# Reading a nanobody interface on an ABM domain protein

The binder covers a patch where a helical stretch of the target runs through a short loop into a strand. The target is an ABM domain-containing protein from Actinomycetes, and the binder is a 118-residue nanobody. All structures and binding effects here are inferred by computation, not observed.

Target sequence: MPYFVEFVHYRTDLPEDRLVALRSAAILAVRDAHPDLLSVPALSRGEDGSWTDVWIYRTQEAAEKANAGAGDIPEFTAFAGALSGVEITAGHMPESAVSPL

Starting nanobody: QVQLVESGGGLVQPGGSLRLSCAASGFLFFLYTMNWYRQVPGQGLEWVTSIDHDGDTEYADSVKGRFTVSRDNPKSTVSLQMNSLKPEDTGVYYCMAREINDKDNVHWGQGTQVTVSS

Predicted starting complex, target first:
């Protein structure tokens, strides 16, 4: 079955090191609550200063469950609450497309 | 793909009740203030009620005491209980989501018809 990939686009007024620290804590807490969060392999800043954040789940259903429950995870609400203009685009990734990186 | 899908509209007699529901997907529901608007025939779009991320509610004067908004974050739904309906409540009811940290980031549903008539 293909994995489900969310490309999360946002802006923030946080310094980069604070963003990364909050994000790291959020990833661990979401993984503990939702073990089908498989990988969060990339965080990228665009030329306009916005961010693209890549979250990979085992299935679309797993991503939907995690997103619906995210408001109950304090580390995630601290991270997400510092963001603005949050947009999610998503797609299905063939299992064979995984890079060894 | 962001979606807001309203349901529960219909035809009801004056004094009756309806419960509208709005199912959301494709965005982080807890980061949004949820709103109900209505389009009354021959009039513009009218704000009806809001429920913020903390569950705090606001109501237009015309519906206070008759309408109750609620949200269920685990189910990504917002509901509107409408009691003591009047003919002037007739219209198309729209669900709208507004991001708390970006007031210009809004999403609209397609609407559900409510008709209050004898």

Numbering is sequential along each chain and follows no antibody scheme. Initially, the binder's CDR1 loop rests on target Asn67, Ala70, Gly71, Phe76, Thr77, Ala80 and Ile88, while CDR3 meets Gly81 and Leu83 through Val86.

Each trial modifies the reference, the best design so far, and only improvements are carried forward. Substitutions are always in the binder, and the residues they touch belong to the target.

## Trial 1: G26S and N105D

Problem: Gly26 in CDR1 grazes target Ile88, and Asn105 in CDR3 hydrogen-bonds to the Val86 backbone. Do G26S and N105D push predicted affinity up or down?

Solution: Far down, and no reliable pose emerges. Asp105 might be repelled by nearby target Glu87, but either substitution could be responsible.

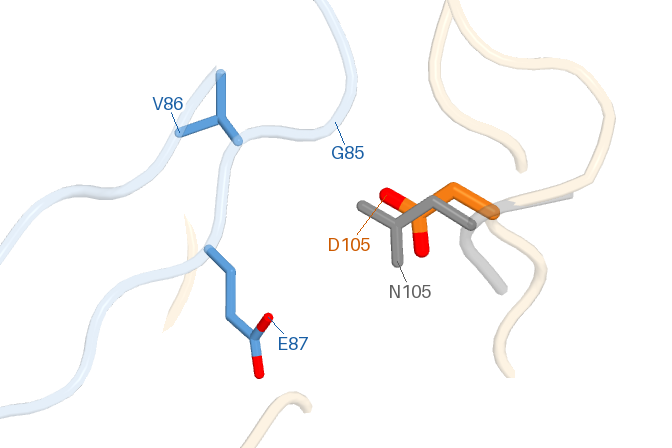
N105D near target Gly85, Val86 and Glu87, with the old side chain gray, the new one orange and target residues blue. Throughout, dashed lines are the polar contacts of just the one model drawn; the discussion ignores those that don't recur across predictions.

## Trial 2: N105H

Problem: Asn105 bonds to the target's Val86 backbone. Could N105H weaken the modelled interaction?

Solution: Unlikely; it should strengthen it, and this design becomes the reference. His105 lies against Gly85, Val86 and Glu87 and hydrogen-bonds to Glu87. Its ring probably helps by combining a broader surface with a donor suited to an acidic neighbor.

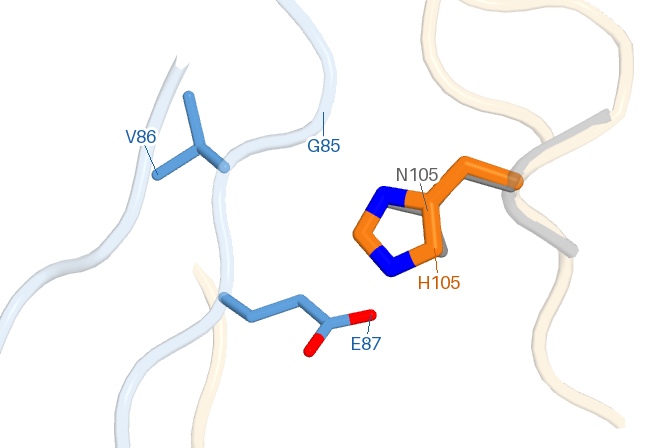
N105H beside target Gly85, Val86 and Glu87.

## Trial 3: F27Y and F30K

Problem: In CDR1, Phe27 brushes target Ile88, while Phe30 covers Ala70, Gly71, Phe76 and Thr77. Would you expect F27Y and F30K to help engagement?

Solution: No, they are predicted to hinder it greatly, leaving the pose uncertain. A charged lysine seems ill suited to this largely nonpolar patch, though the tyrosine may also contribute.

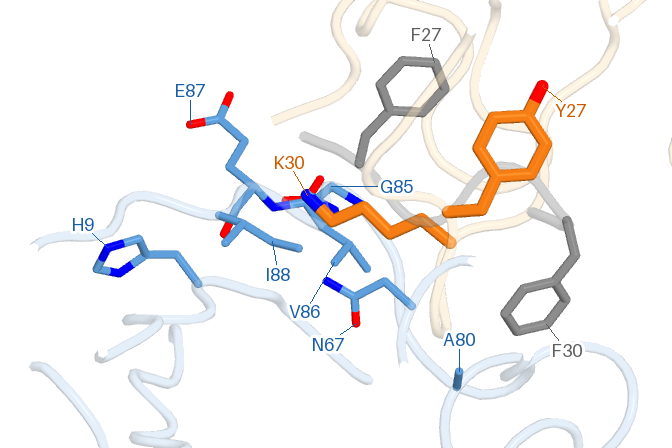
F27Y and F30K overlaid on the reference pose, near target Asn67, Ala80, Val86 and Ile88.

## Trial 4: L28F and Y32N

Problem: In CDR1, Leu28 contacts target Asn67 and Phe76, and Tyr32 just reaches Val86. Tell me if L28F and Y32N compromise predicted binding.

Solution: They don't; they strengthen it in the model, and both enter the reference. Phe28 nestles among Phe76, Ala80, Val86 and Ile88, while Asn32 makes no lasting contact. Binder Gln1 and Gly26 gain backbone hydrogen bonds with target Ile88, and binder Val2 meets Glu87, although a few contacts elsewhere disappear. The larger ring plausibly fills a hydrophobic hollow, but neither substitution is tested alone.

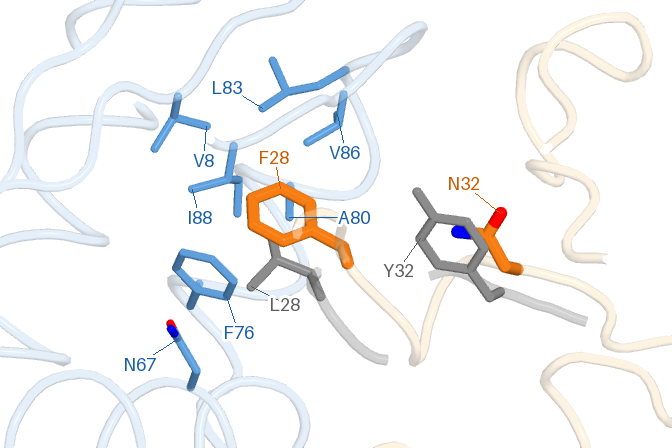
L28F and Y32N with target Phe76, Ala80, Val86 and Ile88.

## Trial 5: F27Y

Problem: Phe27 only skims target Val86 and Ile88. Does F27Y move computed affinity up or down?

Solution: Sharply down. Tyr27 skims the same residues, binder Glu99 gains contact with Gly85, and binder His107 loses Glu87. These small shifts do not explain the drop; perhaps the hydroxyl disturbs the shape of CDR1.

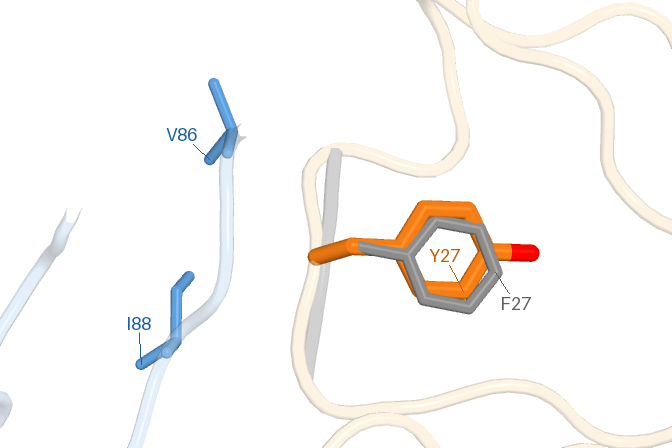
F27Y beside target Val86 and Ile88.

## Trial 6: F30P and L31W

Problem: Phe30 rests on target Gly71, Phe76 and Thr77, and Leu31 on Ala80. Could F30P and L31W weaken the predicted interaction?

Solution: Yes, it likely weakens greatly, with no dependable pose. Proline may distort the loop, or tryptophan may crowd the target helix.

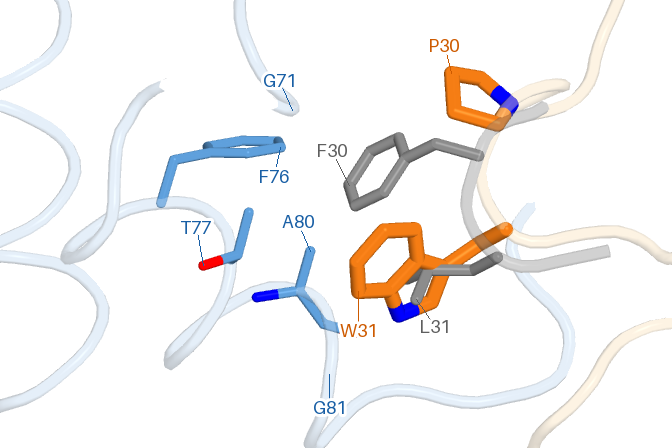
F30P and L31W near target Gly71, Phe76, Thr77 and Ala80.

## Trial 7: H53N and E99D

Problem: His53 in CDR2 has no stable contact. Glu99 in CDR3 touches target Ser84 and hydrogen-bonds to the Gly85 and Val86 backbone. Would you expect H53N and E99D to help engagement?

Solution: No, predicted engagement seems unaffected, so neither is kept. Asn53 also stays clear of the target. Asp99 holds Ser84 and Gly85 but loses the Val86 bond.

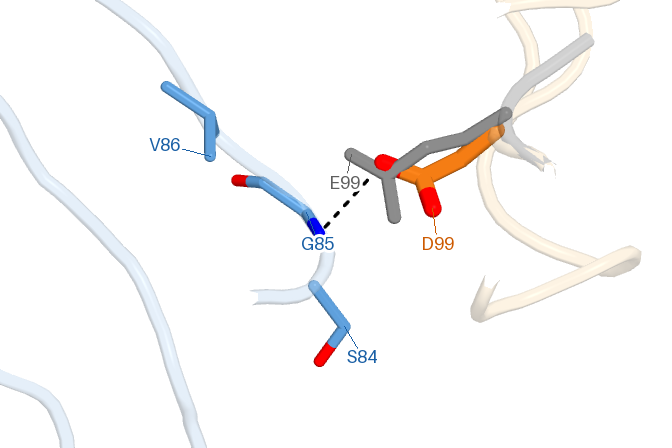
E99D beside target Ser84, Gly85 and Val86.

## Trial 8: E99D

Problem: Glu99 again starts against target Ser84, bonded to Gly85 and Val86. Tell me if E99D alone compromises modelled binding.

Solution: No, binding appears intact, and the reference stands. The shorter carboxylate still reaches Ser84 and the Gly85 backbone, suggesting that the Val86 bond is dispensable.

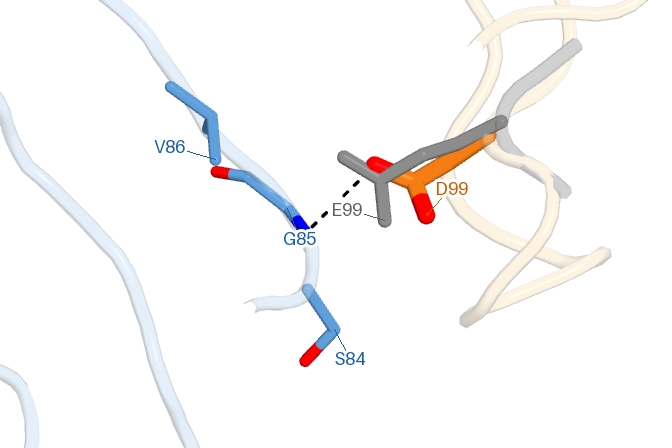
E99D with target Ser84, Gly85 and Val86.

## Trial 9: G26M and L31M

Problem: Gly26 shares a backbone hydrogen bond with target Ile88, and Leu31 touches Ala80. Do G26M and L31M raise or lower predicted affinity?

Solution: They lower it greatly, and the binder finds no convincing pose. Glycine may allow a backbone shape that methionine resists, but this trial cannot separate the two changes.

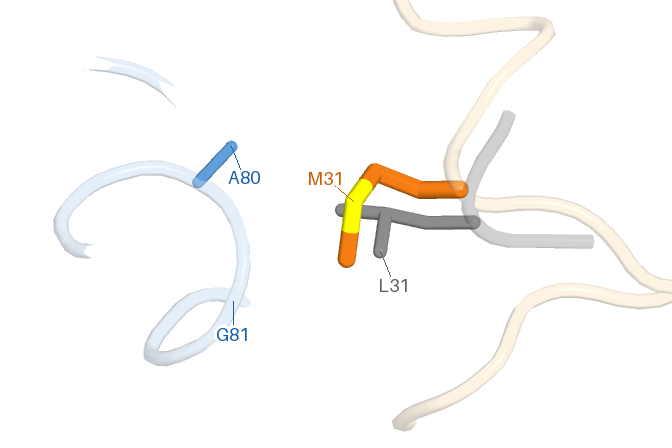
L31M near target Ala80 and Gly81.

## Trial 10: G26T and F28G

Problem: Gly26 bonds to target Ile88, while Phe28 sits among Phe76, Ala80, Val86 and Ile88. Could G26T and F28G weaken the computed interaction?

Solution: Yes, probably severely, and the pose becomes unreliable. Removing the ring would empty the hydrophobic hollow, and branched threonine may also strain the loop.

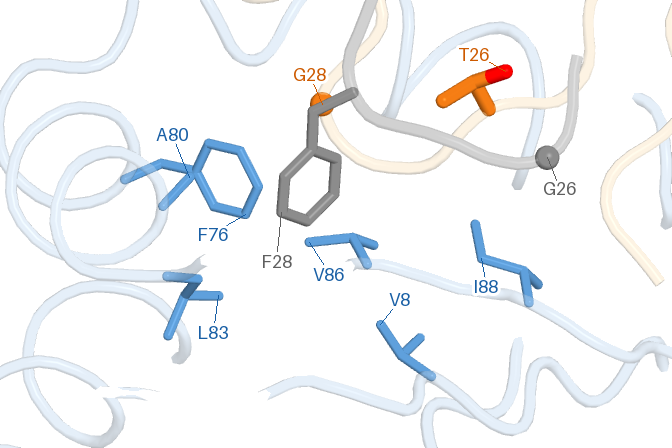
G26T and F28G near target Phe76, Ala80, Val86 and Ile88.

## Trial 11: E99Y and N101D

Problem: Glu99 bonds to the target backbone at Gly85 and Val86, and Asn101 in CDR3 at Gly81 and Leu83; both touch Ser84. Would you expect E99Y and N101D to help engagement?

Solution: No, the prediction is much weaker engagement, without a trustworthy pose. Tyrosine lacks the carboxylate, and aspartate cannot donate hydrogen bonds to backbone carbonyls as asparagine can. Either loss could matter.

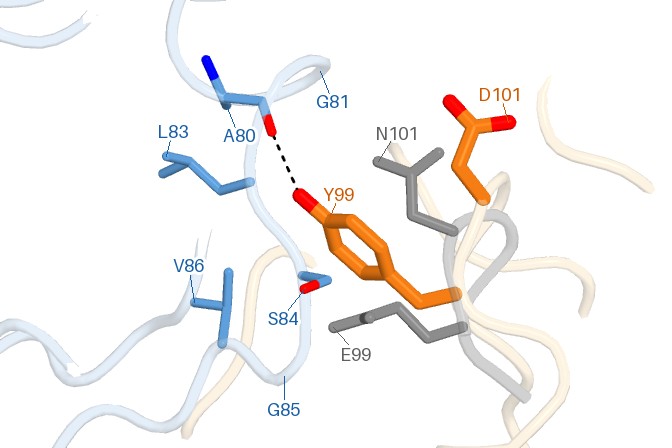
E99Y and N101D near target Gly81, Leu83, Ser84, Gly85 and Val86.

## Trial 12: E99K

Problem: Glu99 contacts the target loop from Ser84 to Val86. Tell me if E99K compromises predicted binding.

Solution: Yes, modelled binding is badly compromised. Lys99 bonds instead to the Gly81 and Leu83 backbone, and binder Asn101 loses those same bonds. Binder Asp102 picks up Ser84 and Gly85, while Phe30 loses target Thr77. Lysine, a donor replacing an acceptor, apparently competes with Asn101 for its partners.

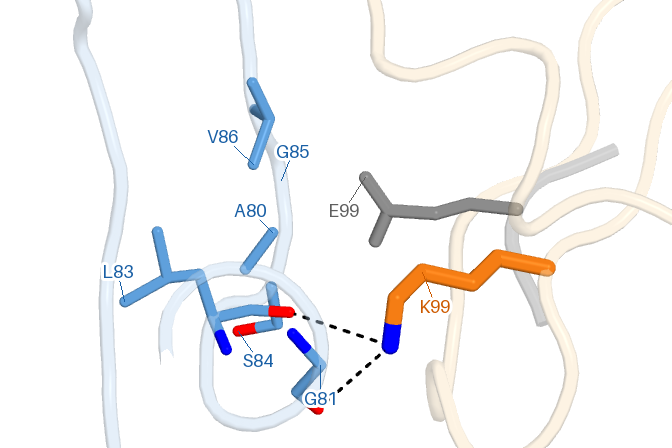
E99K with target Gly81, Leu83, Ser84, Gly85 and Val86.

## Trial 13: G26R and E99S

Problem: Gly26 bonds to the target backbone at Ile88, and Glu99 at Gly85 and Val86. Do G26R and E99S send predicted affinity up or down?

Solution: Steeply down. Arg26 keeps the backbone bond and leans on Ile88, but Ser99 makes no lasting contact. Binder Gln1 trades its Ile88 bond for contact with Thr89, and Val2 loses Glu87. Serine may be too short to hold the loop, and arginine may displace the binder's N-terminus.

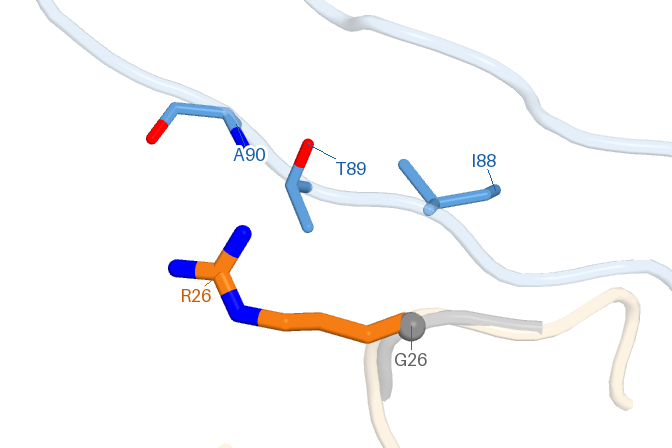
G26R beside target Ile88, Thr89 and Ala90.

## Trial 14: L31M and E99D

Problem: Leu31 touches target Ala80, while Glu99 contacts Ser84, Gly85 and Val86. Could L31M and E99D weaken the modelled interaction?

Solution: Unlikely; they should strengthen it, and both join the reference. Met31 spans Ala80 and Gly81, binder Phe30 gains Ala80, and Asp99 holds Ser84 and Gly85. Since E99D alone is neutral, methionine is the likelier source, its flexible chain perhaps fitting these small helix residues better. That also points toward G26M as the trouble in trial 9.

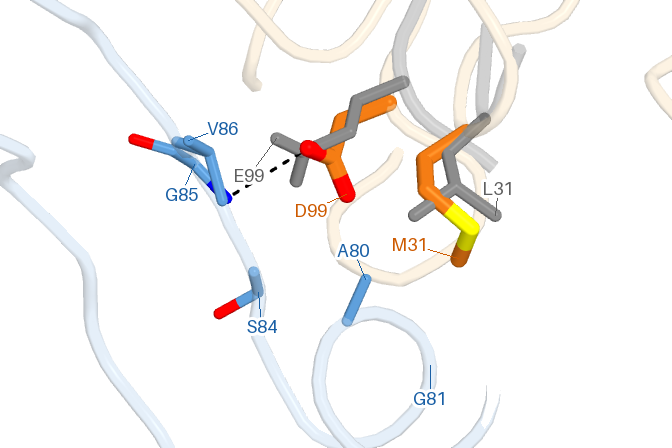
L31M and E99D with target Ala80, Gly81, Ser84 and Gly85.

## Trial 15: D102T

Problem: Asp102 in CDR3 lightly touches target Ser84. Would you expect D102T to help engagement?

Solution: No, it is predicted to hinder it greatly, even though Thr102 hydrogen-bonds to Ser84. The contacts do not account for this; aspartate may support the shape of CDR3.

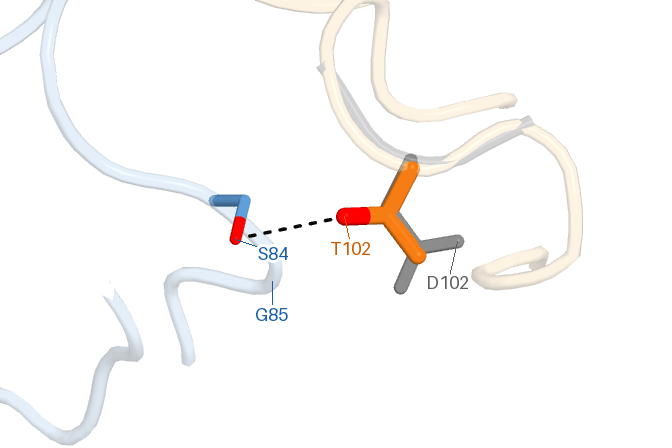
D102T beside target Ser84 and Gly85.

## Trial 16: D99Q and N101G

Problem: Asp99 bonds to target Gly85, and Asn101 to Gly81 and Leu83; both touch Ser84. Tell me if D99Q and N101G compromise computed binding.

Solution: Yes, computed binding suffers heavily. Gln99 shifts to the Leu83 backbone, and Gly101 has no stable contact. Binder Asp102 gains a bond to Gly85, but His105 and His107 both lose target Glu87. Together the substitutions seem to unseat CDR3.

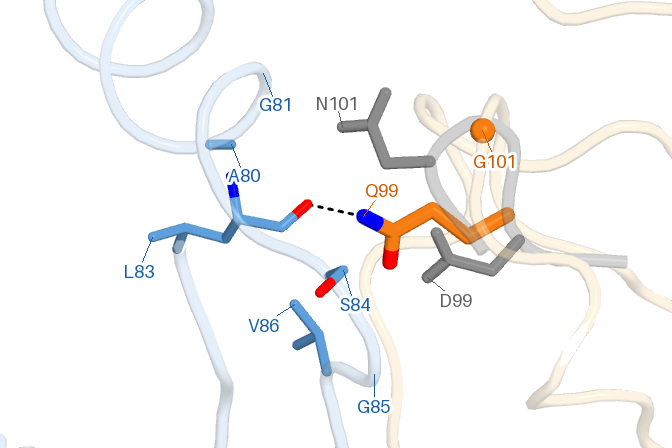
D99Q and N101G near target Gly81, Leu83, Ser84 and Gly85.

## Trial 17: F30M

Problem: Phe30 covers target Gly71, Phe76, Thr77 and Ala80. Does F30M push predicted affinity up or down?

Solution: Neither direction, it seems, so the reference keeps Phe30. Met30 covers similar ground, trading Ala80 for Ala70, while binder Met31 gains Thr77. Nonpolar bulk appears to suffice without a ring.

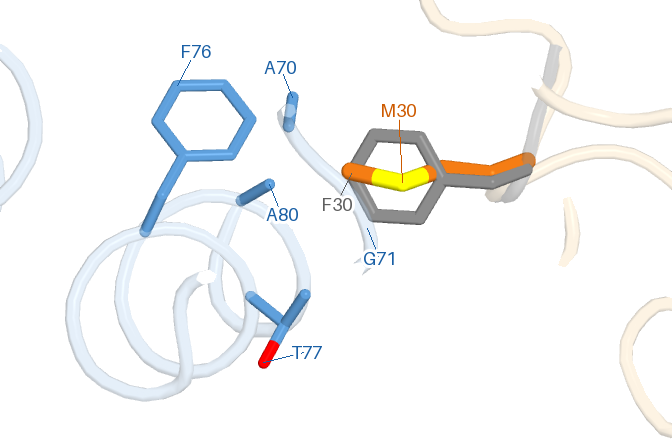
F30M with target Ala70, Gly71, Phe76, Thr77 and Ala80.

## The final design

The best design comes from trial 14 and carries L28F, L31M, Y32N, E99D and N105H. It is predicted to bind far better than the start, with a confidently modelled interface.

Final nanobody: QVQLVESGGGLVQPGGSLRLSCAASGFFFFMNTMNWYRQVPGQGLEWVTSIDHDGDTEYADSVKGRFTVSRDNPKSTVSLQMNSLKPEDTGVYYCMARDINDKDHVHWGQGTQVTVSS

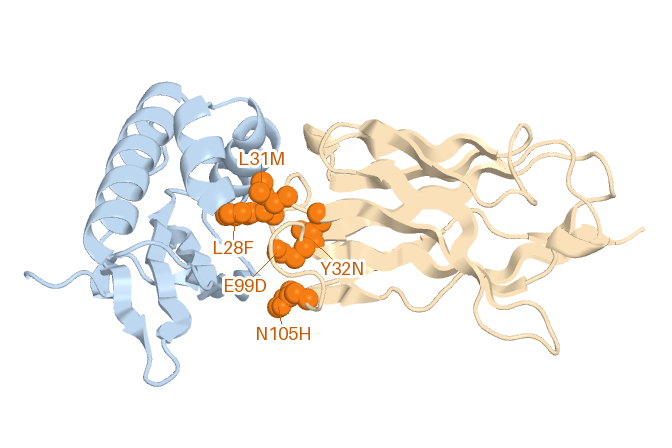
The final complex, with the target pale blue, the binder pale orange and side chains that differ from the start as orange spheres.

## What this target wants from a binder

The predictions favor nonpolar CDR1 side chains against the target's helical face and the hollow beside it: phenylalanine at binder position 28, phenylalanine or methionine at 30, and methionine at 31, over target Ala80 and Gly81.

Along the target's loop and strand, they favor well-placed hydrogen bonds. Binder position 99 suits either acid, reaching the Gly85 backbone, while Asn101 engages Gly81 and Leu83. His105 bonds to target Glu87, which binder His107 and Val2 also touch, and the backbones of binder Gln1 and Gly26 pair with target Ile88.

The clearest substitutions to avoid are F27Y, E99K and D102T, each predicted to be very harmful alone. Replacing Gly26, Phe28 or Asn101, or putting lysine or proline at 30, also fares poorly, though only in paired changes. Binder Phe27 and Asp102 show that a residue with little target contact can still matter greatly to predicted binding.